A binder for this site must satisfy two kinds of chemistry at once: aromatic and aliphatic side chains that favor burial, and nearby charged groups that need water or a polar partner. The target is ribosomal protein S18 alanine N-acetyltransferase from Desulfuromonas, and the binder is a 77-residue minibinder.

Target sequence: MAEVPSPSEIRPATAADLPAILAVEQSCYSQPWSEVQFRDELGTPHAHLDLLLIDGDLAGYHCWWLLCGELHVLNLATAPCFRRRGVAAALLEEALRQGAAVGMERALLEVRAGNDGAIRLYRRFGFVESGRRKGYYPDGEDALLMEKASGSRSTGRLG

Starting binder: SLKERLEELEERIEEIKKEAKKRNDEKFKMKAYRLIRTYEKLKRLMASPDGNEKEIDELFFFLDLQANRLEGRYLVV

Computed backbone of the complex, before any changes:
Amino acid sequence: MAEVPSPSEIRPATAADLPAILAVEQSCYSQPWSEVQFRDELGTPHAHLDLLLIDGDLAGYHCWWLLCGELHVLNLATAPCFRRRGVAAALLEEALRQGAAVGMERALLEVRAGNDGAIRLYRRFGFVESGRRKGYYPDGEDALLMEKASGSRSTGRLG
Amino acid sequence: SLKERLEELEERIEEIKKEAKKRNDEKFKMKAYRLIRTYEKLKRLMASPDGNEKEIDELFFFLDLQANRLEGRYLVV
């Protein structure tokens, strides 16, 4: 269950949402995606771009792929003024719920090795370290590779 | 043929991988590595294609689309 304050809403993005998404992206990343890059995700099969709105304001978004039984976390962002309110957790939980509903075998992501807060969040959701890429980020920081396996579902059916 | 399409895709994937290592662009790298992973799964499905024809077609379409997009970025940046 998400711990985001009410009233809140998670829904798929539309093109009308792009200005708000770009504003958050630019506040979160030194190398933000362009409008075209986000627009590409909106029109792509197996790609998802979910928004979380609090009182109608964009609090965060999650870009993820689901294909070949794998959920790929690509971009999970929280607007600075909405941090520490459960926004990322709620967005991640929703994507994992959708993946589980269609038999997802695992989820995977990269995260800055020094981002203790995000790493703790992912561990809460059952992600574990699966590898490391040295010097992955523009400033030379390593990426920690994390995966969540559906190992607790060896049968793949619950009756 | 599916094998010819796979060989052509492999060449594109190798170029995208080289570009990802060269670029200082974390989102390009992330998508490139995910594309490589998806390509490896396609190869496994093609080793036993019976019963997987729809998924194979969907993966070719997805990989081609994503490769086009990544290729367009390093040709214009």

The binder meets the site mainly through its second and third helices. Each variant is made from, and compared with, the current lead, initially the starting binder. Nothing here is measured: all structures and effects on binding are computed predictions.

## Variant 1: R69M/R73H

Binder Arg69 and Arg73, on the third helix, both form salt bridges with target Asp40, and Arg69 also hydrogen-bonds to target Thr44. The variant is predicted to bind worse. Met69 merely rests against Asp40, and His73 grazes target Gln37. Leaving the carboxylate without either positive partner probably explains the loss.

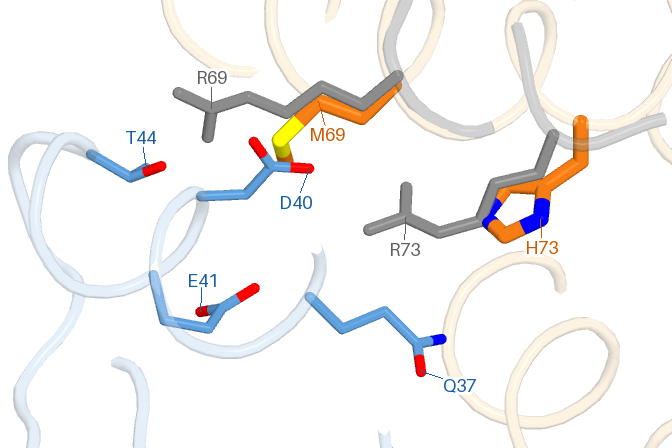
R69M/R73H near target Asp40 and Thr44, with old side chains gray, new ones orange and target residues blue. Throughout, dashed lines are the polar contacts of just the one model drawn; the description keeps to bonds found in a majority of the models.

## Variant 2: D25N/R37I

Binder Asp25, in a loop, brushes target Gln31. Binder Arg37, on the second helix, pairs with target Glu70 and lies against Leu108, close to the like charge of Arg106. The ranking is essentially unchanged, and the current lead stays. Asn25 remains peripheral, while Ile37 skims target His72 and Leu108. Relief of repulsion may offset the lost salt bridge.

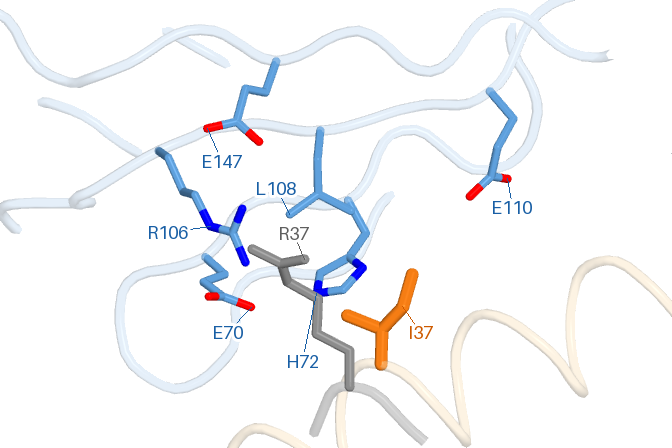
R37I beside target Glu70, His72, Arg106 and Leu108.

## Variant 3: R34N/R37D

Binder Arg34 lies across target Trp65, Leu74 and Leu108, hydrogen-bonds to His72 and the Val73 backbone, and pairs with Glu110. Replacing it together with binder Arg37, the partner of target Glu70, has a negative predicted effect. Asn34 keeps the His72 bond, but both salt bridges disappear. Asp37 also sits near target Glu110, where repulsion may add to the cost.

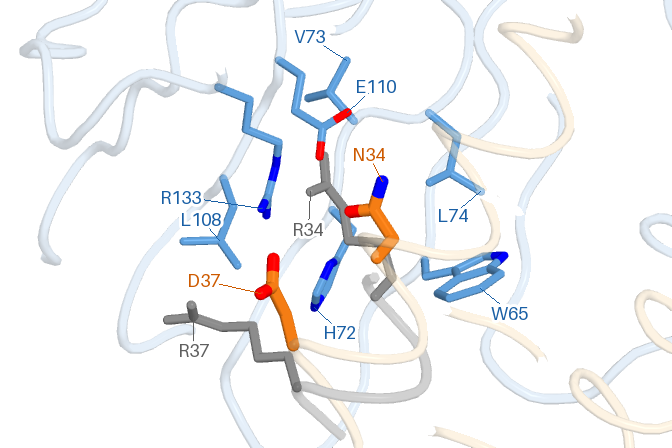
R34N/R37D with target Trp65, His72, Leu74 and Glu110.

## Variant 4: K27L/R37K

Binder Lys27 pairs with target Glu25 and touches Tyr29 and Trp33, while binder Arg37 pairs with target Glu70. This variant underperforms in silico. Leu27 contacts target Trp33 and Gln37, and Lys37 retains only target Leu108. Lysine thus preserves the charge without preserving the salt bridge, although either mutation could be responsible for the decline.

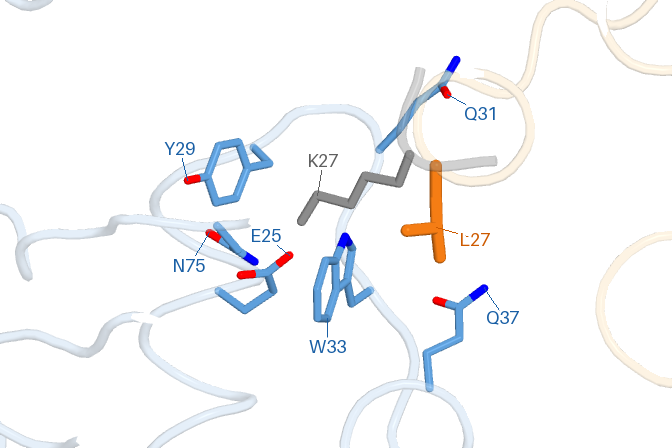
K27L among target Glu25, Tyr29, Trp33 and Gln37.

## Variant 5: R37M/L59Y/F61M

Binder Arg37 again gives up its charge beside target Glu70. On the third helix, binder Leu59 and Phe61 touch target Cys68 and Pro45, respectively. The variant ranks far lower. It cannot be placed reliably on the target, so there are no new contacts to explain the result.

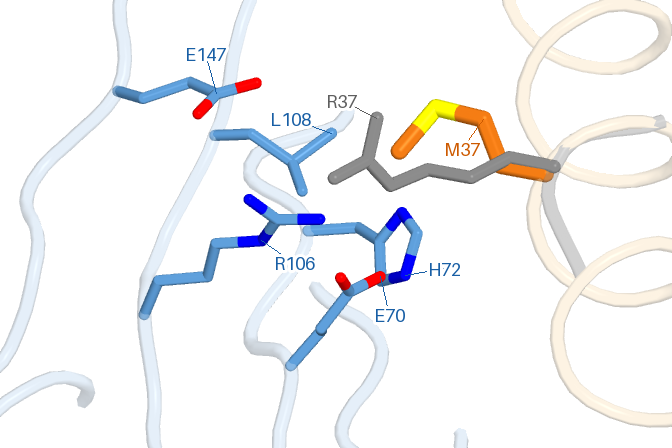
R37M, laid onto the current lead's pose, near target Glu70, Arg106 and Leu108.

## Variant 6: E26Q/F62L

Binder Glu26 pairs with target Arg112 and touches Tyr137 and Pro138. Binder Phe62 covers target Thr44, His46, Trp65 and Leu67. Predicted binding is much worse, and the binder's placement becomes uncertain. Removing a charge and shrinking a hydrophobic side chain might weaken two separate patches at once.

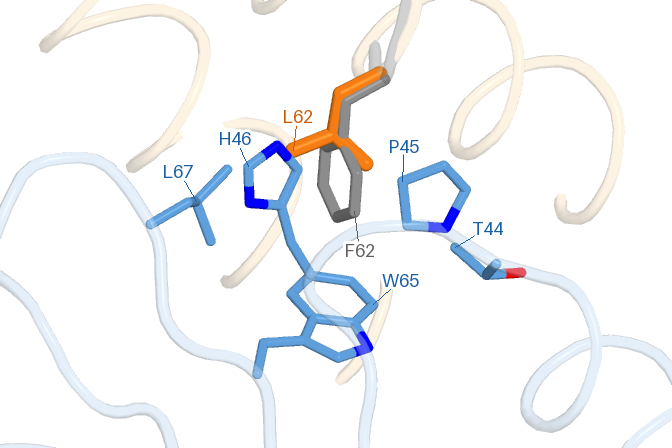
F62L, superimposed on the current lead's pose, with target His46, Trp65 and Leu67.

## Variant 7: K31P/L59F

Binder Lys31 contacts target Trp33 and Trp65 and forms a salt bridge with Glu41; binder Leu59 touches target Cys68. The predicted effect is strongly negative, and no dependable arrangement emerges. Proline lacks a backbone amide hydrogen and may disrupt the second helix, but an aromatic ring at position 59, also present in variant 5, is another suspect.

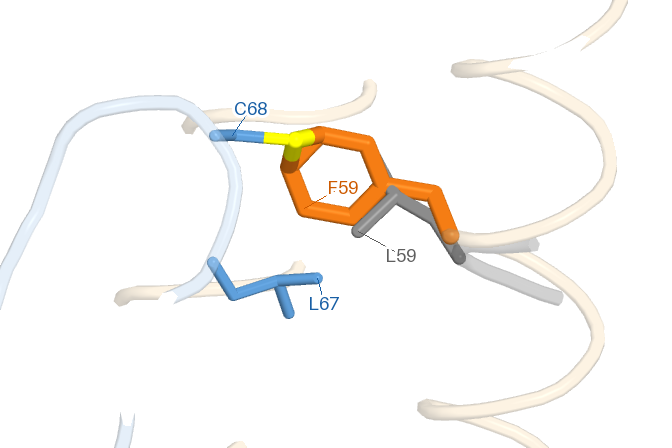
L59F next to target Leu67 and Cys68.

## Variant 8: T38Q/Q66E

Binder Thr38 scarcely reaches target Leu67 and His72, and binder Gln66 leans on target Trp65. The variant is predicted to bind better and becomes the current lead. Gln38 lies against target Leu67 and hydrogen-bonds to Glu70 and His72. Glu66 gains a hydrogen bond to target His46, despite approaching the like charge of Glu41. The added polar contacts plausibly help, though the two contributions cannot be separated.

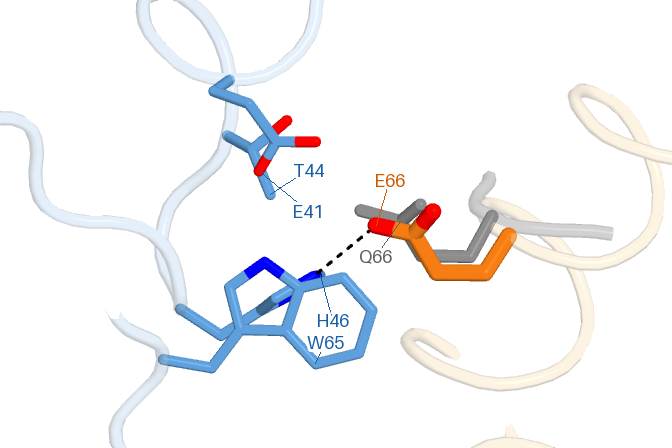
Q66E with target Glu41, His46 and Trp65.

## Variant 9: R37K/E66M

In the new lead, binder Arg37 still pairs with target Glu70, and binder Glu66 bonds to target His46. Changing both ranks far worse. No trustworthy complex is available to inspect, but methionine cannot reproduce the carboxylate's hydrogen bonding, and lysine may miss Glu70 as it does in variant 4.

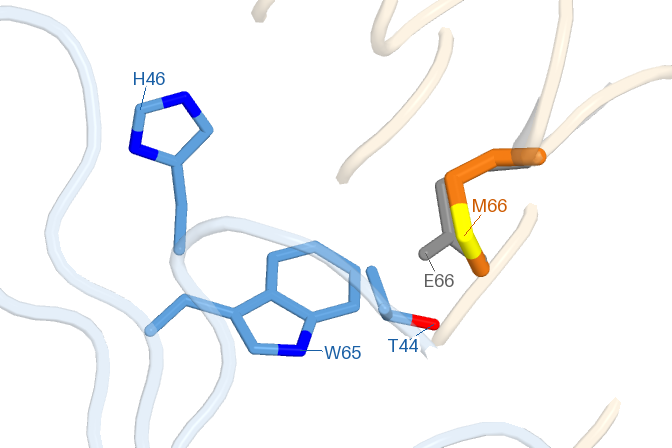
E66M near target Thr44, His46 and Trp65.

## Variant 10: R34M/E58D/E66D

Binder Arg34 makes polar contacts with target His72, Val73 and Glu110. Binder Glu58 touches target Leu67 and Cys68, and binder Glu66 engages target His46 and Trp65. The variant underperforms by a wide margin in silico. Met34 keeps only packing, against target Trp65, His72 and Leu74. Asp58 loses steady contact, while Asp66 retains its hydrogen bond to His46 but no longer packs there. The shortened acids may matter as much as the missing arginine.

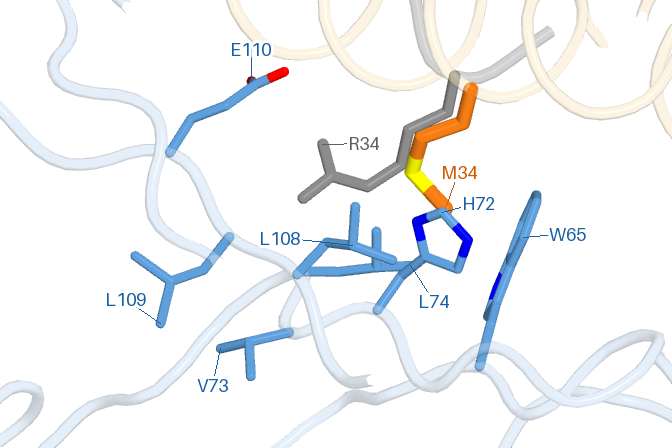
R34M among target Trp65, His72, Leu74 and Glu110.

## Variant 11: K27S/K41R

Binder Lys27 now touches target Trp33 and bonds to the Gln31 backbone. Binder Lys41 pairs with target Glu70 and bonds to the Cys68 backbone. The predicted effect is positive, and both mutations are carried forward. Ser27 hydrogen-bonds to target Gln37. Arg41 keeps the lysine's polar contacts and adds packing against Cys68 and Glu70, although it nears target Arg106. The broader guanidinium group, the new serine bond or both could account for the gain.

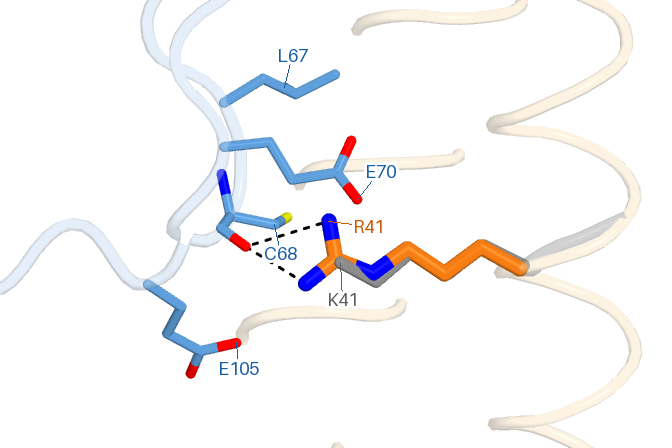
K41R beside target Leu67, Cys68 and Glu70.

## Variant 12: D25N/R37Y

Binder Asp25 has only glancing contact with target Gln31, whereas binder Arg37 holds its salt bridge to target Glu70. This variant ranks lower. Asn25 changes little. Tyr37 hydrogen-bonds to target Glu70 and Arg106, but binder Gln38 loses its own bond to Glu70. The ring may therefore make its contacts at a neighbor's expense.

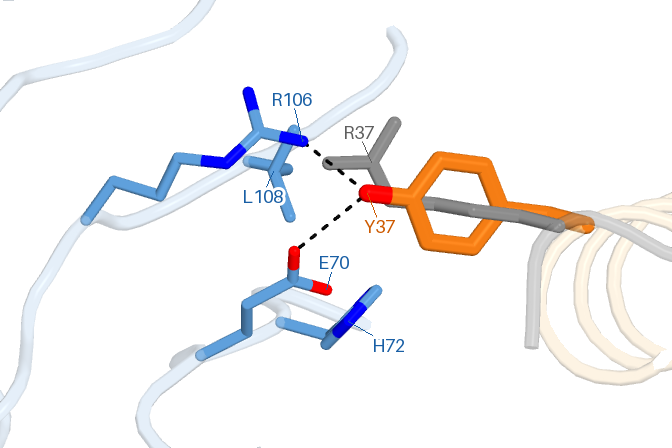
R37Y with target Glu70, His72 and Arg106.

## Variant 13: K31R/R41H

Binder Lys31 pairs with target Glu41 and touches Trp65; binder Arg41 engages target Cys68 and Glu70. The variant is predicted to bind worse. Arg31 preserves the salt bridge but not the Trp65 packing, and His41 hardly reaches Cys68. Binder Glu66 also parts from target His46. The loss probably reflects several weakened contacts.

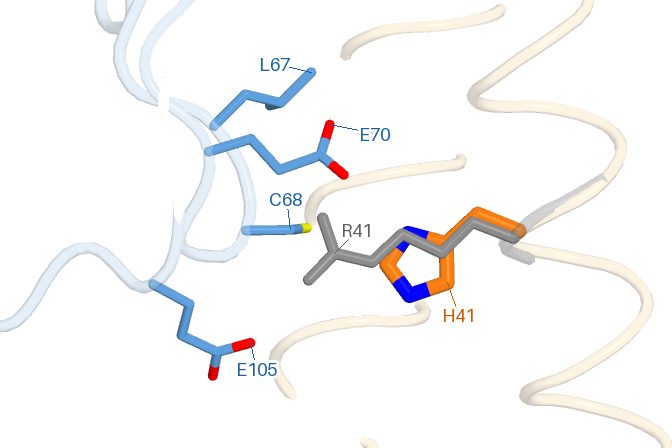
R41H near target Cys68 and Glu70.

## Variant 14: R34I/E55M/F62V

Binder Arg34 has its polar network with target His72, Val73 and Glu110. Binder Glu55 touches target Cys68, and binder Phe62 covers target His46, Trp65 and Leu67. The variant outperforms the current lead in silico and replaces it.

Ile34 sits against target Trp65, His72 and Leu74, Met55 stays on Cys68, and Val62 retains His46 and Leu67. Binder Leu35 now reaches Trp65, and binder Arg41 adds a bond to the Leu67 backbone. Repacking may compensate for the lost polar network. Because Met34 touches the same residues in variant 10, those contacts alone do not explain the gain, and credit belongs to the combination.

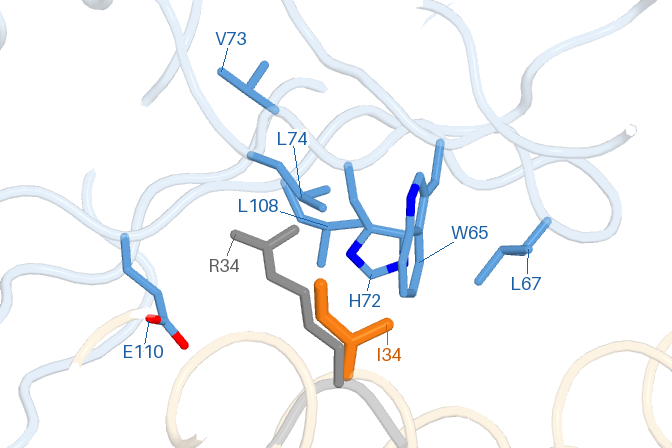
R34I among target Trp65, His72, Leu74 and Glu110.

## Variant 15: E26P/S27G

At the start of the second helix, binder Glu26 pairs with target Arg112 and contacts Gln31, Tyr137 and Pro138, while binder Ser27 bonds to target Gln37. The predicted effect is about neutral, so the current lead is kept. Pro26 still touches Tyr137 and Pro138, and Gly27 just grazes target Trp33. Proline is often tolerated in a helix's first turn, and the lost polar contacts may contribute little net energy.

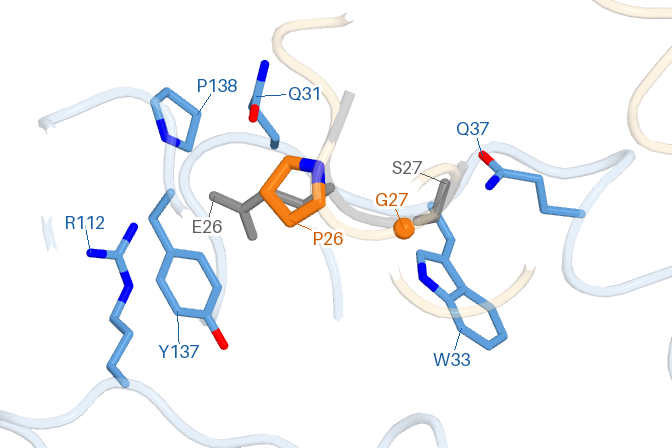
E26P/S27G with target Trp33, Gln37, Arg112, Tyr137 and Pro138.

## Variant 16: E26D/E66S

Both binder glutamates are shortened: Glu26, which meets target Arg112, Tyr137 and Pro138, and Glu66, which lies against target His46 and Trp65. The variant ranks worse. Asp26 loses Arg112 and Pro138, and Ser66 keeps only the His46 hydrogen bond. Since variant 15 tolerates losing the Arg112 salt bridge, reduced packing seems the likelier cause.

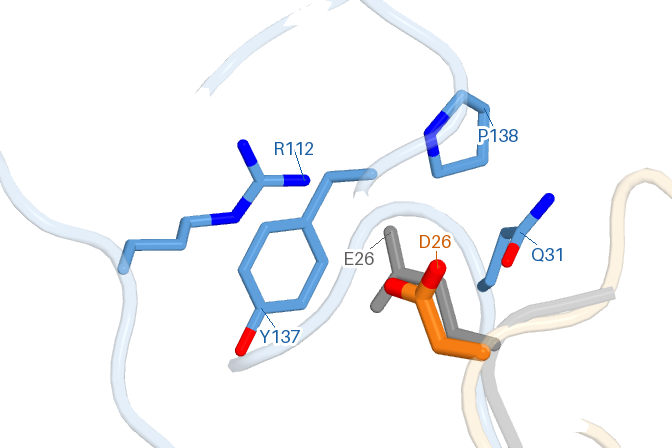
E26D near target Gln31, Arg112, Tyr137 and Pro138.

## Variant 17: R37K/E58M

Binder Arg37 pairs with target Glu70, and binder Glu58 both touches target Cys68 and bonds to its backbone. The predicted effect is negative. Lys37 makes only marginal contact with target Glu70 and Leu108, while Met58 keeps the packing without the hydrogen bond. Either lost polar interaction could contribute.

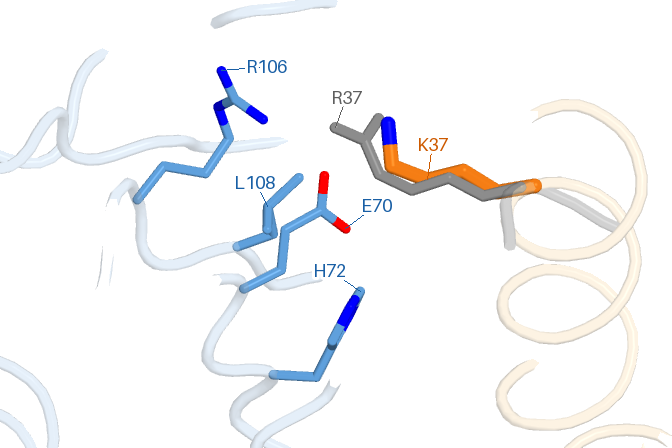
R37K beside target Glu70, Arg106 and Leu108.

## What the target wants

The best design is variant 14, which carries K27S/R34I/T38Q/K41R/E55M/F62V/Q66E. It ranks far higher than the starting binder, and its interface is predicted with confidence.

Final binder: SLKERLEELEERIEEIKKEAKKRNDESFKMKAYILIRQYERLKRLMASPDGNEKMIDELFFVLDLEANRLEGRYLVV

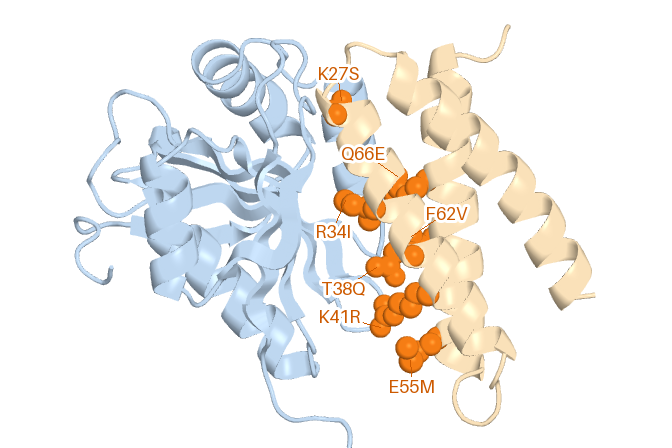
The final complex, with the target pale blue, the binder pale orange and side chains that differ from the start shown as orange spheres.

The predictions favor a hydrophobic center bordered by polar side chains long enough to reach their partners. Binder Met30, Ile34 and Leu35 together cover target Trp33, Trp65 and Leu74, while binder Met55, Leu59 and Val62 cover target Leu67 and Cys68. Around them, the favored pairings are binder Gln38 and Arg41 with target Glu70, binder Glu66 with target His46, binder Lys31 with target Glu41, and binder Arg69 with target Asp40.

Binder positions 26 and 27 allow some latitude. At position 37, arginine is retained, and only isoleucine appears in a variant that holds its rank. The predictions disfavor variants that shorten the glutamates at binder positions 26, 58 and 66 to aspartate or serine, put proline at 31 or an aromatic ring at 59, or remove both arginines near target Asp40. Every variant combines mutations, so these preferences are firmer for the combinations than for any single residue.